# Designing a nanobody against a DUF4258 protein

The target is a DUF4258 domain-containing protein from a Deltaproteobacteria bacterium, and the binder is a 120-residue nanobody (VHH).

Target sequence: MGAGQLVEINKRLEPDEATKVISDIVRHGGEIVLSRHCRNRMNERNLSMHDLLAVLLNGVVEGSPEYSKEHEQYRYKVTGQTIDSGKATAVTVILNHRSILIVTVY

Starting nanobody: QVQLQESGGGLVQPGGSLRLSCTASESSFIVYDMGWYRQISGKERELVARINSGDGRKDYSDSVKGRFTITRDNTKNTVYLQMNSLKRGDTAVYYCNAKYIFEPYRISIWGQGTQVTVSS

Computed backbone of the complex, before any changes:
């Protein structure tokens, strides 16, 4: 790891910053934790892992983050295109510098 | 998407035994590293036991070594946790965990949990 800035994971990130942090964690071998609710929602929407990854890698954080007391972190709404040009939003928590949690998808 | 379903929890007296099961909904189970974690009320979720997909190597937390055994049956897509010599301190919600590579991404999946209560 170079001399770059450490991510301060408990603070609220601006949308552009959160977008970058989330996609960087995924690109650099970070752990993607899928909640049971997320998995159920993916099945209901017929979303594949490829669809979810497309959203996380190429989507953008939209709207205001909401604080989650359960996770003691902000939830970020990452919106992007699925593989076949649909739209989906992944509600994402940054757990640490190497791990994210997907709370739900819609 | 892969789903995990735990079963086998319940109420048992100290010194008793329980067997937890966790069944995966997908036939590619054989490539999953499987594990059991537990969350004692008021504490962080902690590792209990894991079993590697490839070589079948098992890891146990010190608090359960000699009392708990993790096994897997790839024909049934199921991992088991045999819990013997249970103590009141083993009371917790037990969660099944699966980890796998969706090349090149690392995916982690949790079950919903099953309650184990050790009480007289």
């Amino acid at each position: 790891m170079g001399a770059g800035q450490l991510v301060e994971i408990n603070k609220r990130l601006e949308p552009d910053e959160a977008t970058k942090v989330i996609s960087d964690i995924v690109r650099h071998g970070g752990e993607i934790v899928l909640s049971r609710h997320c998995r159920n929602r993916m099945n209901e929407r017929n979303l594949s892992m490829h669809d979810l990854l497309a959203v996380l890698l190429n989507g953008v954080v939209e709207g205001s983050p909401e604080y989650s007391k359960e996770h003691e972190q902000y939830r970020y709404k990452v919106t992007g295109q699925t593989i076949d040009s649909g739209k989906a939003t992944a509600v994402t928590v940054i757990l640490n510098h190497r791990s994210i949690l997907i709370v739900t998808v819609y | 998407q892969v789903q995990l379903q735990e079963s086998g929890g319940g109420l048992v007296q100290p010194g008793g035994s329980l067997r937890l099961s966790c069944t995966a909904s997908e036939s590619s189970f054989i490539v999953y590293d499987m594990g059991w974690y537990r969350q004692i009320s008021g504490k962080e979720r902690e590792l209990v036991a894991r079993i590697n997909s490839g070589d079948g190597r098992k890891d146990y937390s010190d608090s359960v070594k000699g009392r708990f055994t993790i096994t897997r049956d790839n024909t049934k897509n199921t991992v088991y946790l045999q819990m013997n010599s249970l103590k009141r301190g083993d009371t917790a919600v037990y969660y099944c965990n699966a980890k796998y590579i969706f090349e090149p991404y690392r995916i982690s999946i949790w079950g919903q949990g099953t309650q184990v209560t050790v009480s007289s």

The site on the target includes a strand (E31 to L34), a largely polar helical stretch (R36, R39, N40, M42, N43) and a mostly hydrophobic helical surface (V26, M49, H50, L53, L57). Numbering is sequential along each chain and follows no antibody scheme.

All structures and outcomes here are computed predictions, so real binding may differ. Each round mutates the parent sequence, meaning the best nanobody so far, and is compared with it.

## Round 1: S108→A

Binder S108 in CDR3 hydrogen-bonds to target E31, rests against E31 and V33, and pairs its backbone with I32 and L34. With alanine, predicted affinity is higher, and the mutation is kept. Only the hydrogen bond to E31 disappears, so the hydroxyl seems dispensable, although the contacts do not explain the gain.

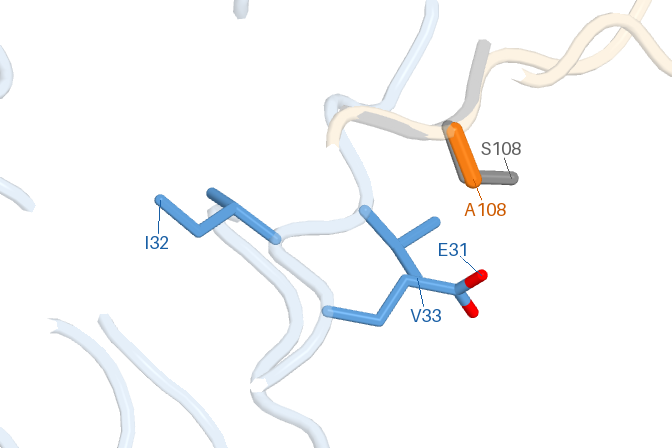
S108→A beside target E31, I32 and V33, with the old side chain gray, the new one orange and target residues blue. Here and below, any dashes link polar atoms that lie close in one sampled model; a bond that most other predictions lack is treated as absent in the text.

## Round 2: R106→I

In CDR3, binder R106 hydrogen-bonds to the backbone of target G29 and pairs its own backbone with target I32. Isoleucine makes predicted affinity far lower, and the parent sequence stays. The variant cannot be placed reliably on the target. A branched hydrophobic side chain may be a poor substitute for a flexible, charged one near the acidic target E31.

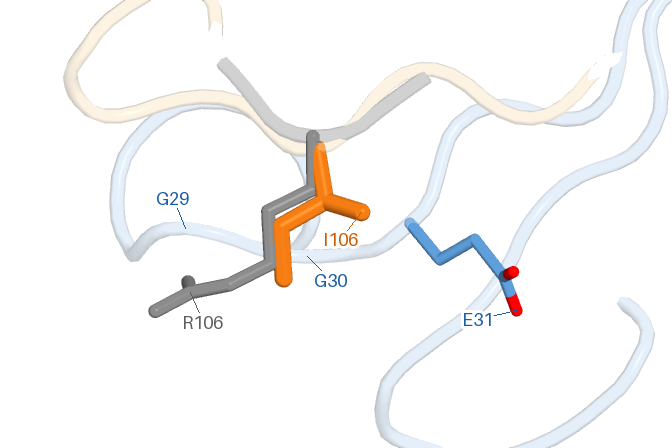
R106→I beside target G29, G30 and E31.

## Round 3: I107→V

Binder I107 in CDR3 nestles against target I32, L34 and M49. Predicted affinity is far lower with valine, so isoleucine remains. V107 reaches only L34, and binder Q1 no longer leans on target N43. Valine is just one carbon smaller, which suggests that this hydrophobic spot needs to be filled closely.

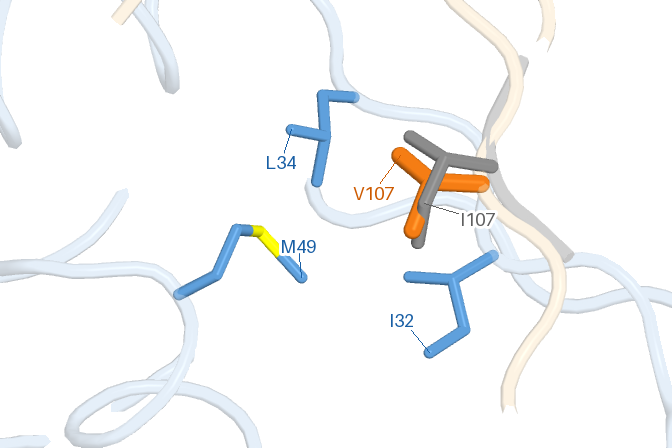
I107→V with target I32, L34 and M49.

## Round 4: P104→R

Binder P104 in CDR3 has no lasting contact with the target. Arginine gives higher predicted affinity and joins the parent sequence.

R104 makes no stable contact either, but binder E103 now touches and hydrogen-bonds to target H50, and binder K99 settles against target E31. Meanwhile, binder Q1 and Q3 lose their links to target N43 and N40, respectively. Removing proline's backbone constraint may let the loop seat better.

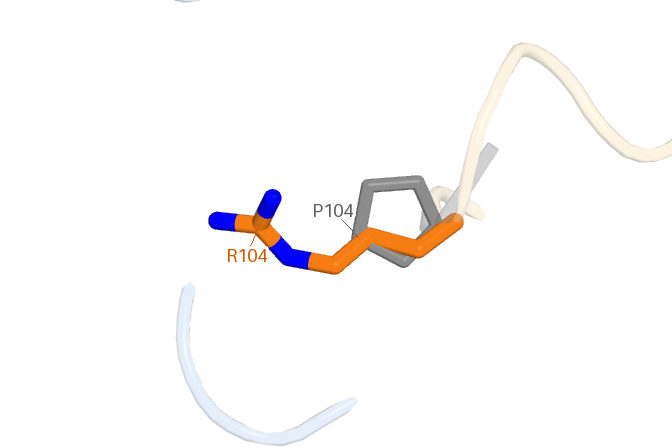
P104→R, with no target residue near enough to draw.

## Round 5: V31→T and I101→L

Neither binder V31 in CDR1 nor I101 in CDR3 consistently touches the target. Together the mutations yield higher predicted affinity, and both are carried forward. The new residues also stay off the target, while binder Q1 and Q3 regain their links to target N43 and N40. The effect is probably indirect and cannot be assigned to either mutation alone.

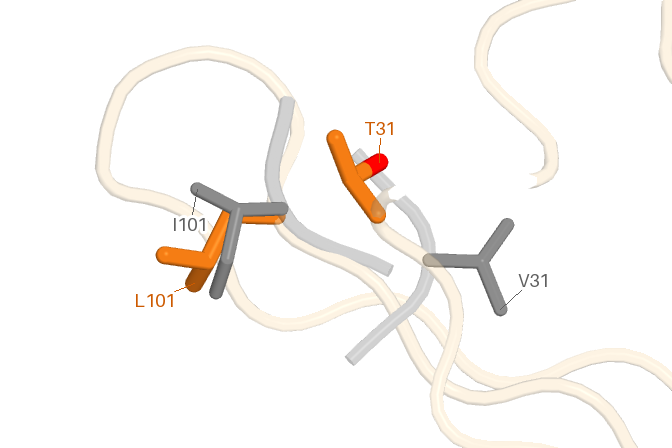
V31→T and I101→L, with no target residue close enough to show.

## Round 6: R106→M

In the current parent sequence, binder R106 holds the target only through backbone pairing with I32. Predicted affinity is lower with methionine, which is dropped.

M106 keeps the pairing and lies against target E31. Binder Q3 gains a hydrogen bond to target R36, while binder Q1 loses its bond to target N43. As with isoleucine, losing a positive charge near E31 may be the cost, although arginine forms no steady salt bridge there.

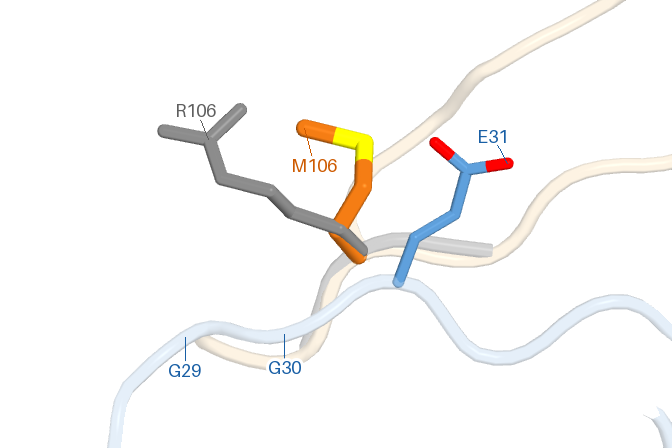
R106→M beside target G29, G30 and E31.

## Round 7: R57→S

Binder R57 lies in CDR2 and has no regular partner on the target. Serine leaves predicted affinity about the same and is not adopted. It finds no partner either, consistent with a position outside the interface.

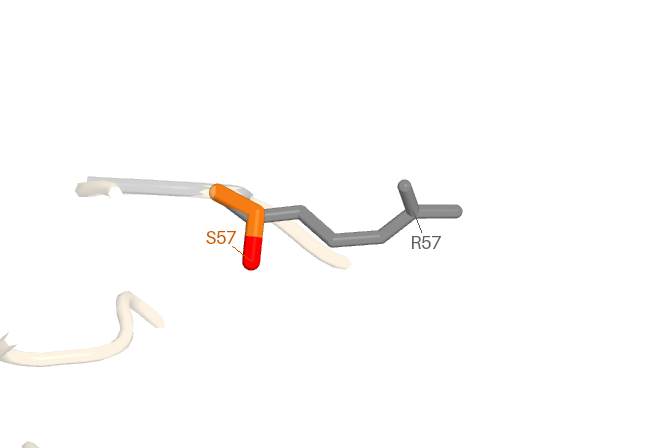
R57→S, with no target residue in drawing range.

## Round 8: A108→S

Binder A108 touches target E31 and V33 and pairs with the backbone of I32 and L34. On returning to serine, predicted affinity is essentially unchanged, so alanine stays. The hydrogen bond to E31 comes back without evident benefit, perhaps because water competes for it. Alanine's advantage in round 1 may depend on the surrounding sequence.

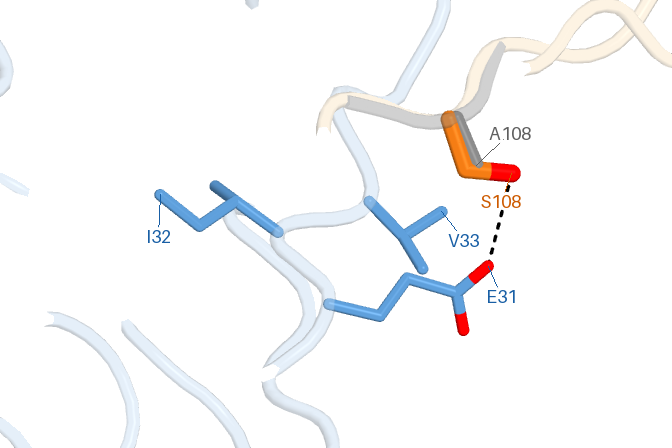
A108→S with target E31, I32 and V33.

## Round 9: F102→Y, E103→L and I109→R

In the binder's CDR3, F102 covers target M49, H50 and L53, E103 hydrogen-bonds to target H50, and I109 rests on target R39. The combination has far lower predicted affinity and is discarded.

Y102 keeps its contacts and adds a hydrogen bond to H50, but L103 only grazes that histidine. R109 still meets R39, bringing like charges together, and binder Q1 loses contacts with target R39, M42 and N43. Repulsion and the missing glutamate bond are plausible causes, though neither is isolated.

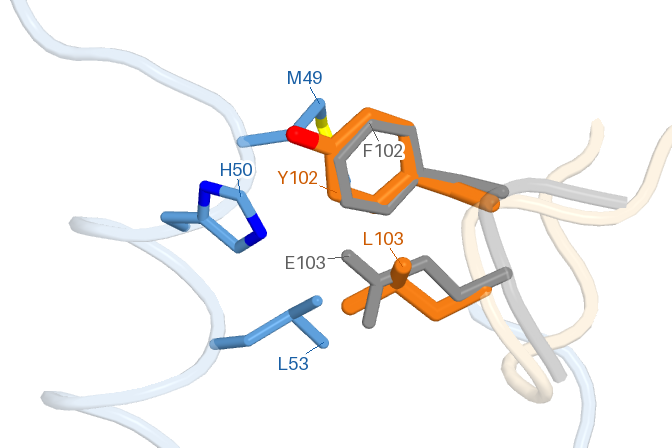
F102→Y and E103→L beside target M49, H50 and L53.

## Round 10: D55→S

Binder D55 in CDR2 makes no persistent target contact. Predicted affinity holds level with serine, and the parent sequence is retained. S55 is also clear of the target, so this charge appears to matter little.

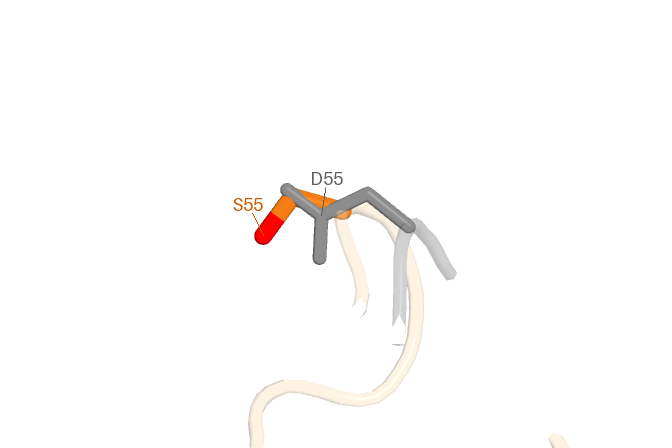
D55→S, with no target residue near enough to appear.

## Round 11: S53→M, K58→T and Y100→L

Binder S53 and K58 in CDR2 and Y100 in CDR3 all lack stable target contacts. Predicted affinity comes out higher, and all three mutations enter the parent sequence.

None of the new side chains engages the target. However, binder F29 in CDR1 now meets target M49, while binder Q3 loses its hydrogen bond to target N40. The mutations may jointly shift the loops and extend the hydrophobic interface.

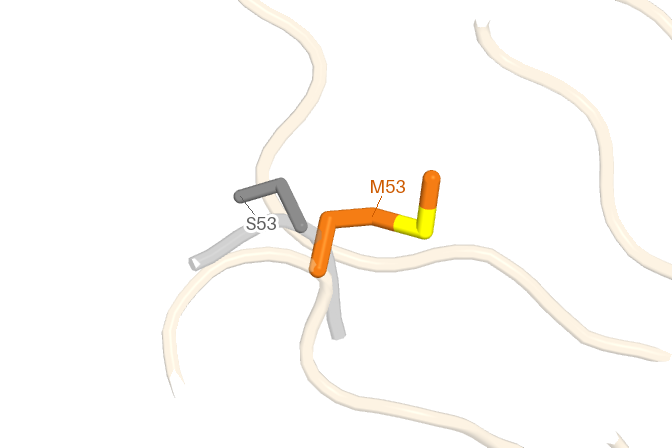
S53→M, with no target residue close enough to draw.

## Round 12: I107→N

Binder I107 still sits against target I32, L34 and M49. Asparagine sends predicted affinity far lower and is rejected. No dependable binding arrangement emerges. A polar amide probably fares badly here because these hydrophobic side chains cannot replace its hydrogen bonds to water.

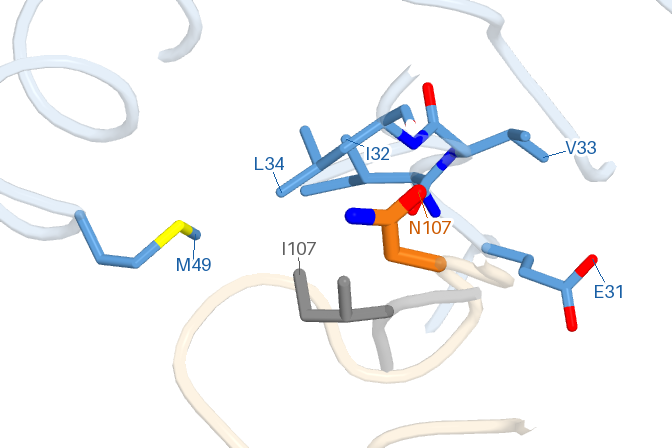
I107→N, with the variant overlaid on the parent's pose beside target E31, I32, V33, L34 and M49.

## Round 13: A108→S

In the updated parent sequence, binder A108 still contacts target E31 and V33 and pairs with I32 and L34. Serine gives much the same predicted affinity, and alanine is kept. S108 preserves those contacts, this time without a hydrogen bond to E31, and binder Q1 gains one to the backbone of target L47. Either small residue seems compatible with strand pairing.

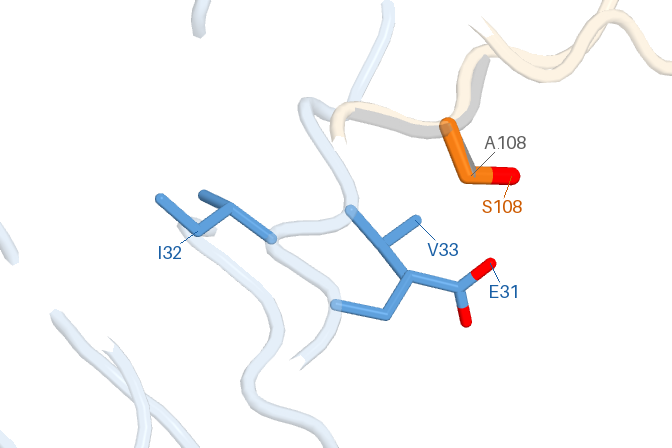
A108→S next to target E31, I32 and V33.

## Round 14: F102→Y, Y105→M and I107→F

Binder F102 touches target M49, H50 and L53, binder Y105 spans target V26, L53 and L57, and binder I107 meets target I32, L34 and M49. With these CDR3 mutations, predicted affinity is lower, and none is kept.

F107 adds L53 to its contacts, but Y102 loses L53 and M105 retains only L53. Binder A108 also slips off target V33. Thinner coverage of the hydrophobic surface or crowding by the new ring could be responsible.

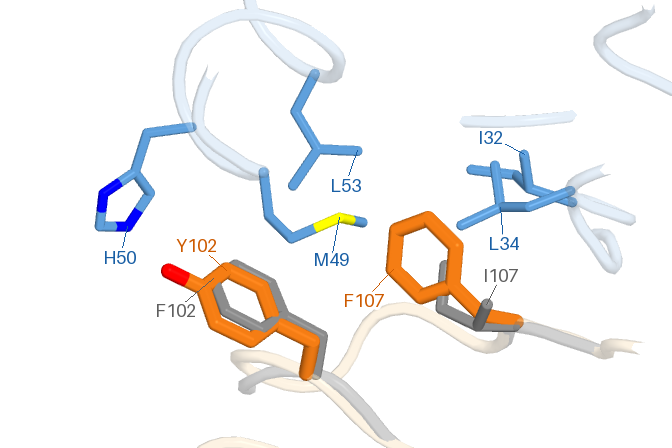
I107→F and F102→Y with target I32, L34, M49, H50 and L53.

## Round 15: S28→D, M53→S and D55→S

Binder S28 in CDR1 and M53 and D55 in CDR2 have no sustained contact with the target. Predicted affinity is far lower for this variant, so the parent sequence stands.

The new residues remain off the target. Binder R106 regains its hydrogen bond to target G29, but binder F29 leaves target M49. Because D55→S alone was neutral earlier, the charge next to F29 or the reversal at position 53 is the likelier cause.

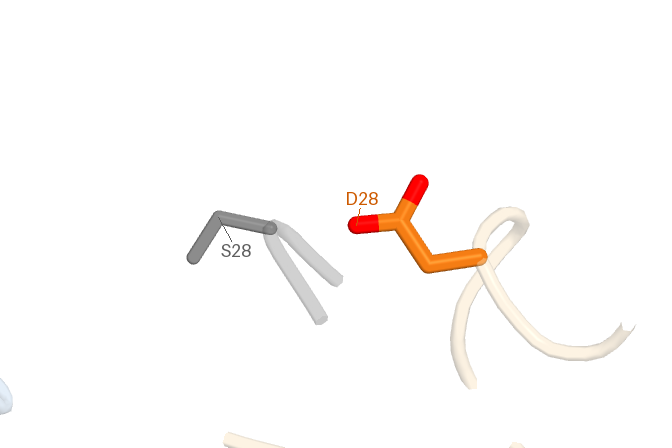
S28→D, with the old binder overlaid on the new pose and no target residue near enough to draw.

## Round 16: Y105→F

Binder Y105 lies across target V26, L53 and L57. Predicted affinity is about equal with phenylalanine, and tyrosine stays. F105 makes the same contacts, suggesting that the ring matters more than the hydroxyl.

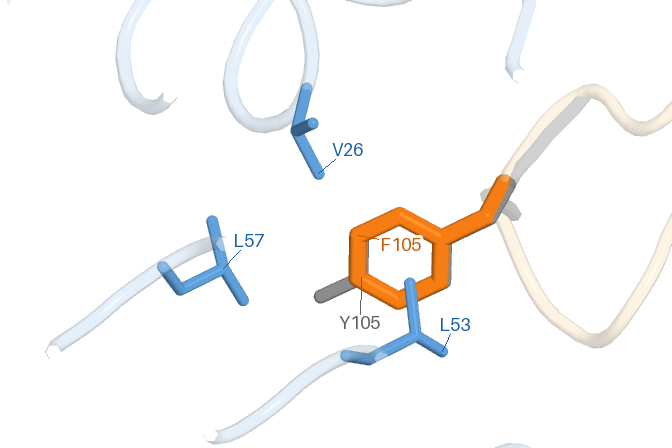
Y105→F against target V26, L53 and L57.

## The resulting design

The best design comes from round 11 and carries V31→T, S53→M, K58→T, Y100→L, I101→L, P104→R and S108→A. Its predicted affinity is far higher than the starting nanobody's, and its interface is modelled with confidence.

Final sequence: QVQLQESGGGLVQPGGSLRLSCTASESSFITYDMGWYRQISGKERELVARINMGDGRTDYSDSVKGRFTITRDNTKNTVYLQMNSLKRGDTAVYYCNAKLLFERYRIAIWGQGTQVTVSS

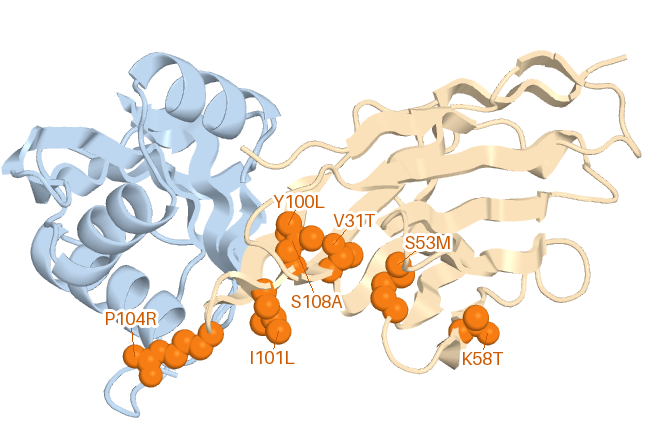
The final complex, with the target pale blue, the binder pale orange and side chains that differ from the start as orange spheres.

## What this target wants from a binder

The predictions favor a CDR3 that pairs with the backbone of target I32 and L34 through binder positions 106 and 108. They prefer arginine at 106, isoleucine at 107 to fit against target I32, L34 and M49, and a small residue, alanine or serine, at 108. Aromatic rings at binder 102 and 105 cover the hydrophobic helical surface, with tyrosine or phenylalanine serving at 105.

Around this core, the favored model pairs binder K99 with target E31, binder E103 with target H50, and binder F29 with target M49. The binder's N-terminus, I109 and W110 gather around target R39. Several predicted gains come from residues with no direct contact, so positions that may shape the loops also deserve attention.

The predictions argue against a smaller or polar residue at binder 107 and a hydrophobic one at 106. On weaker evidence from combined mutations, they also discourage placing a positive charge beside target R39, removing binder E103 or the ring at 105, and pulling binder F29 away from target M49.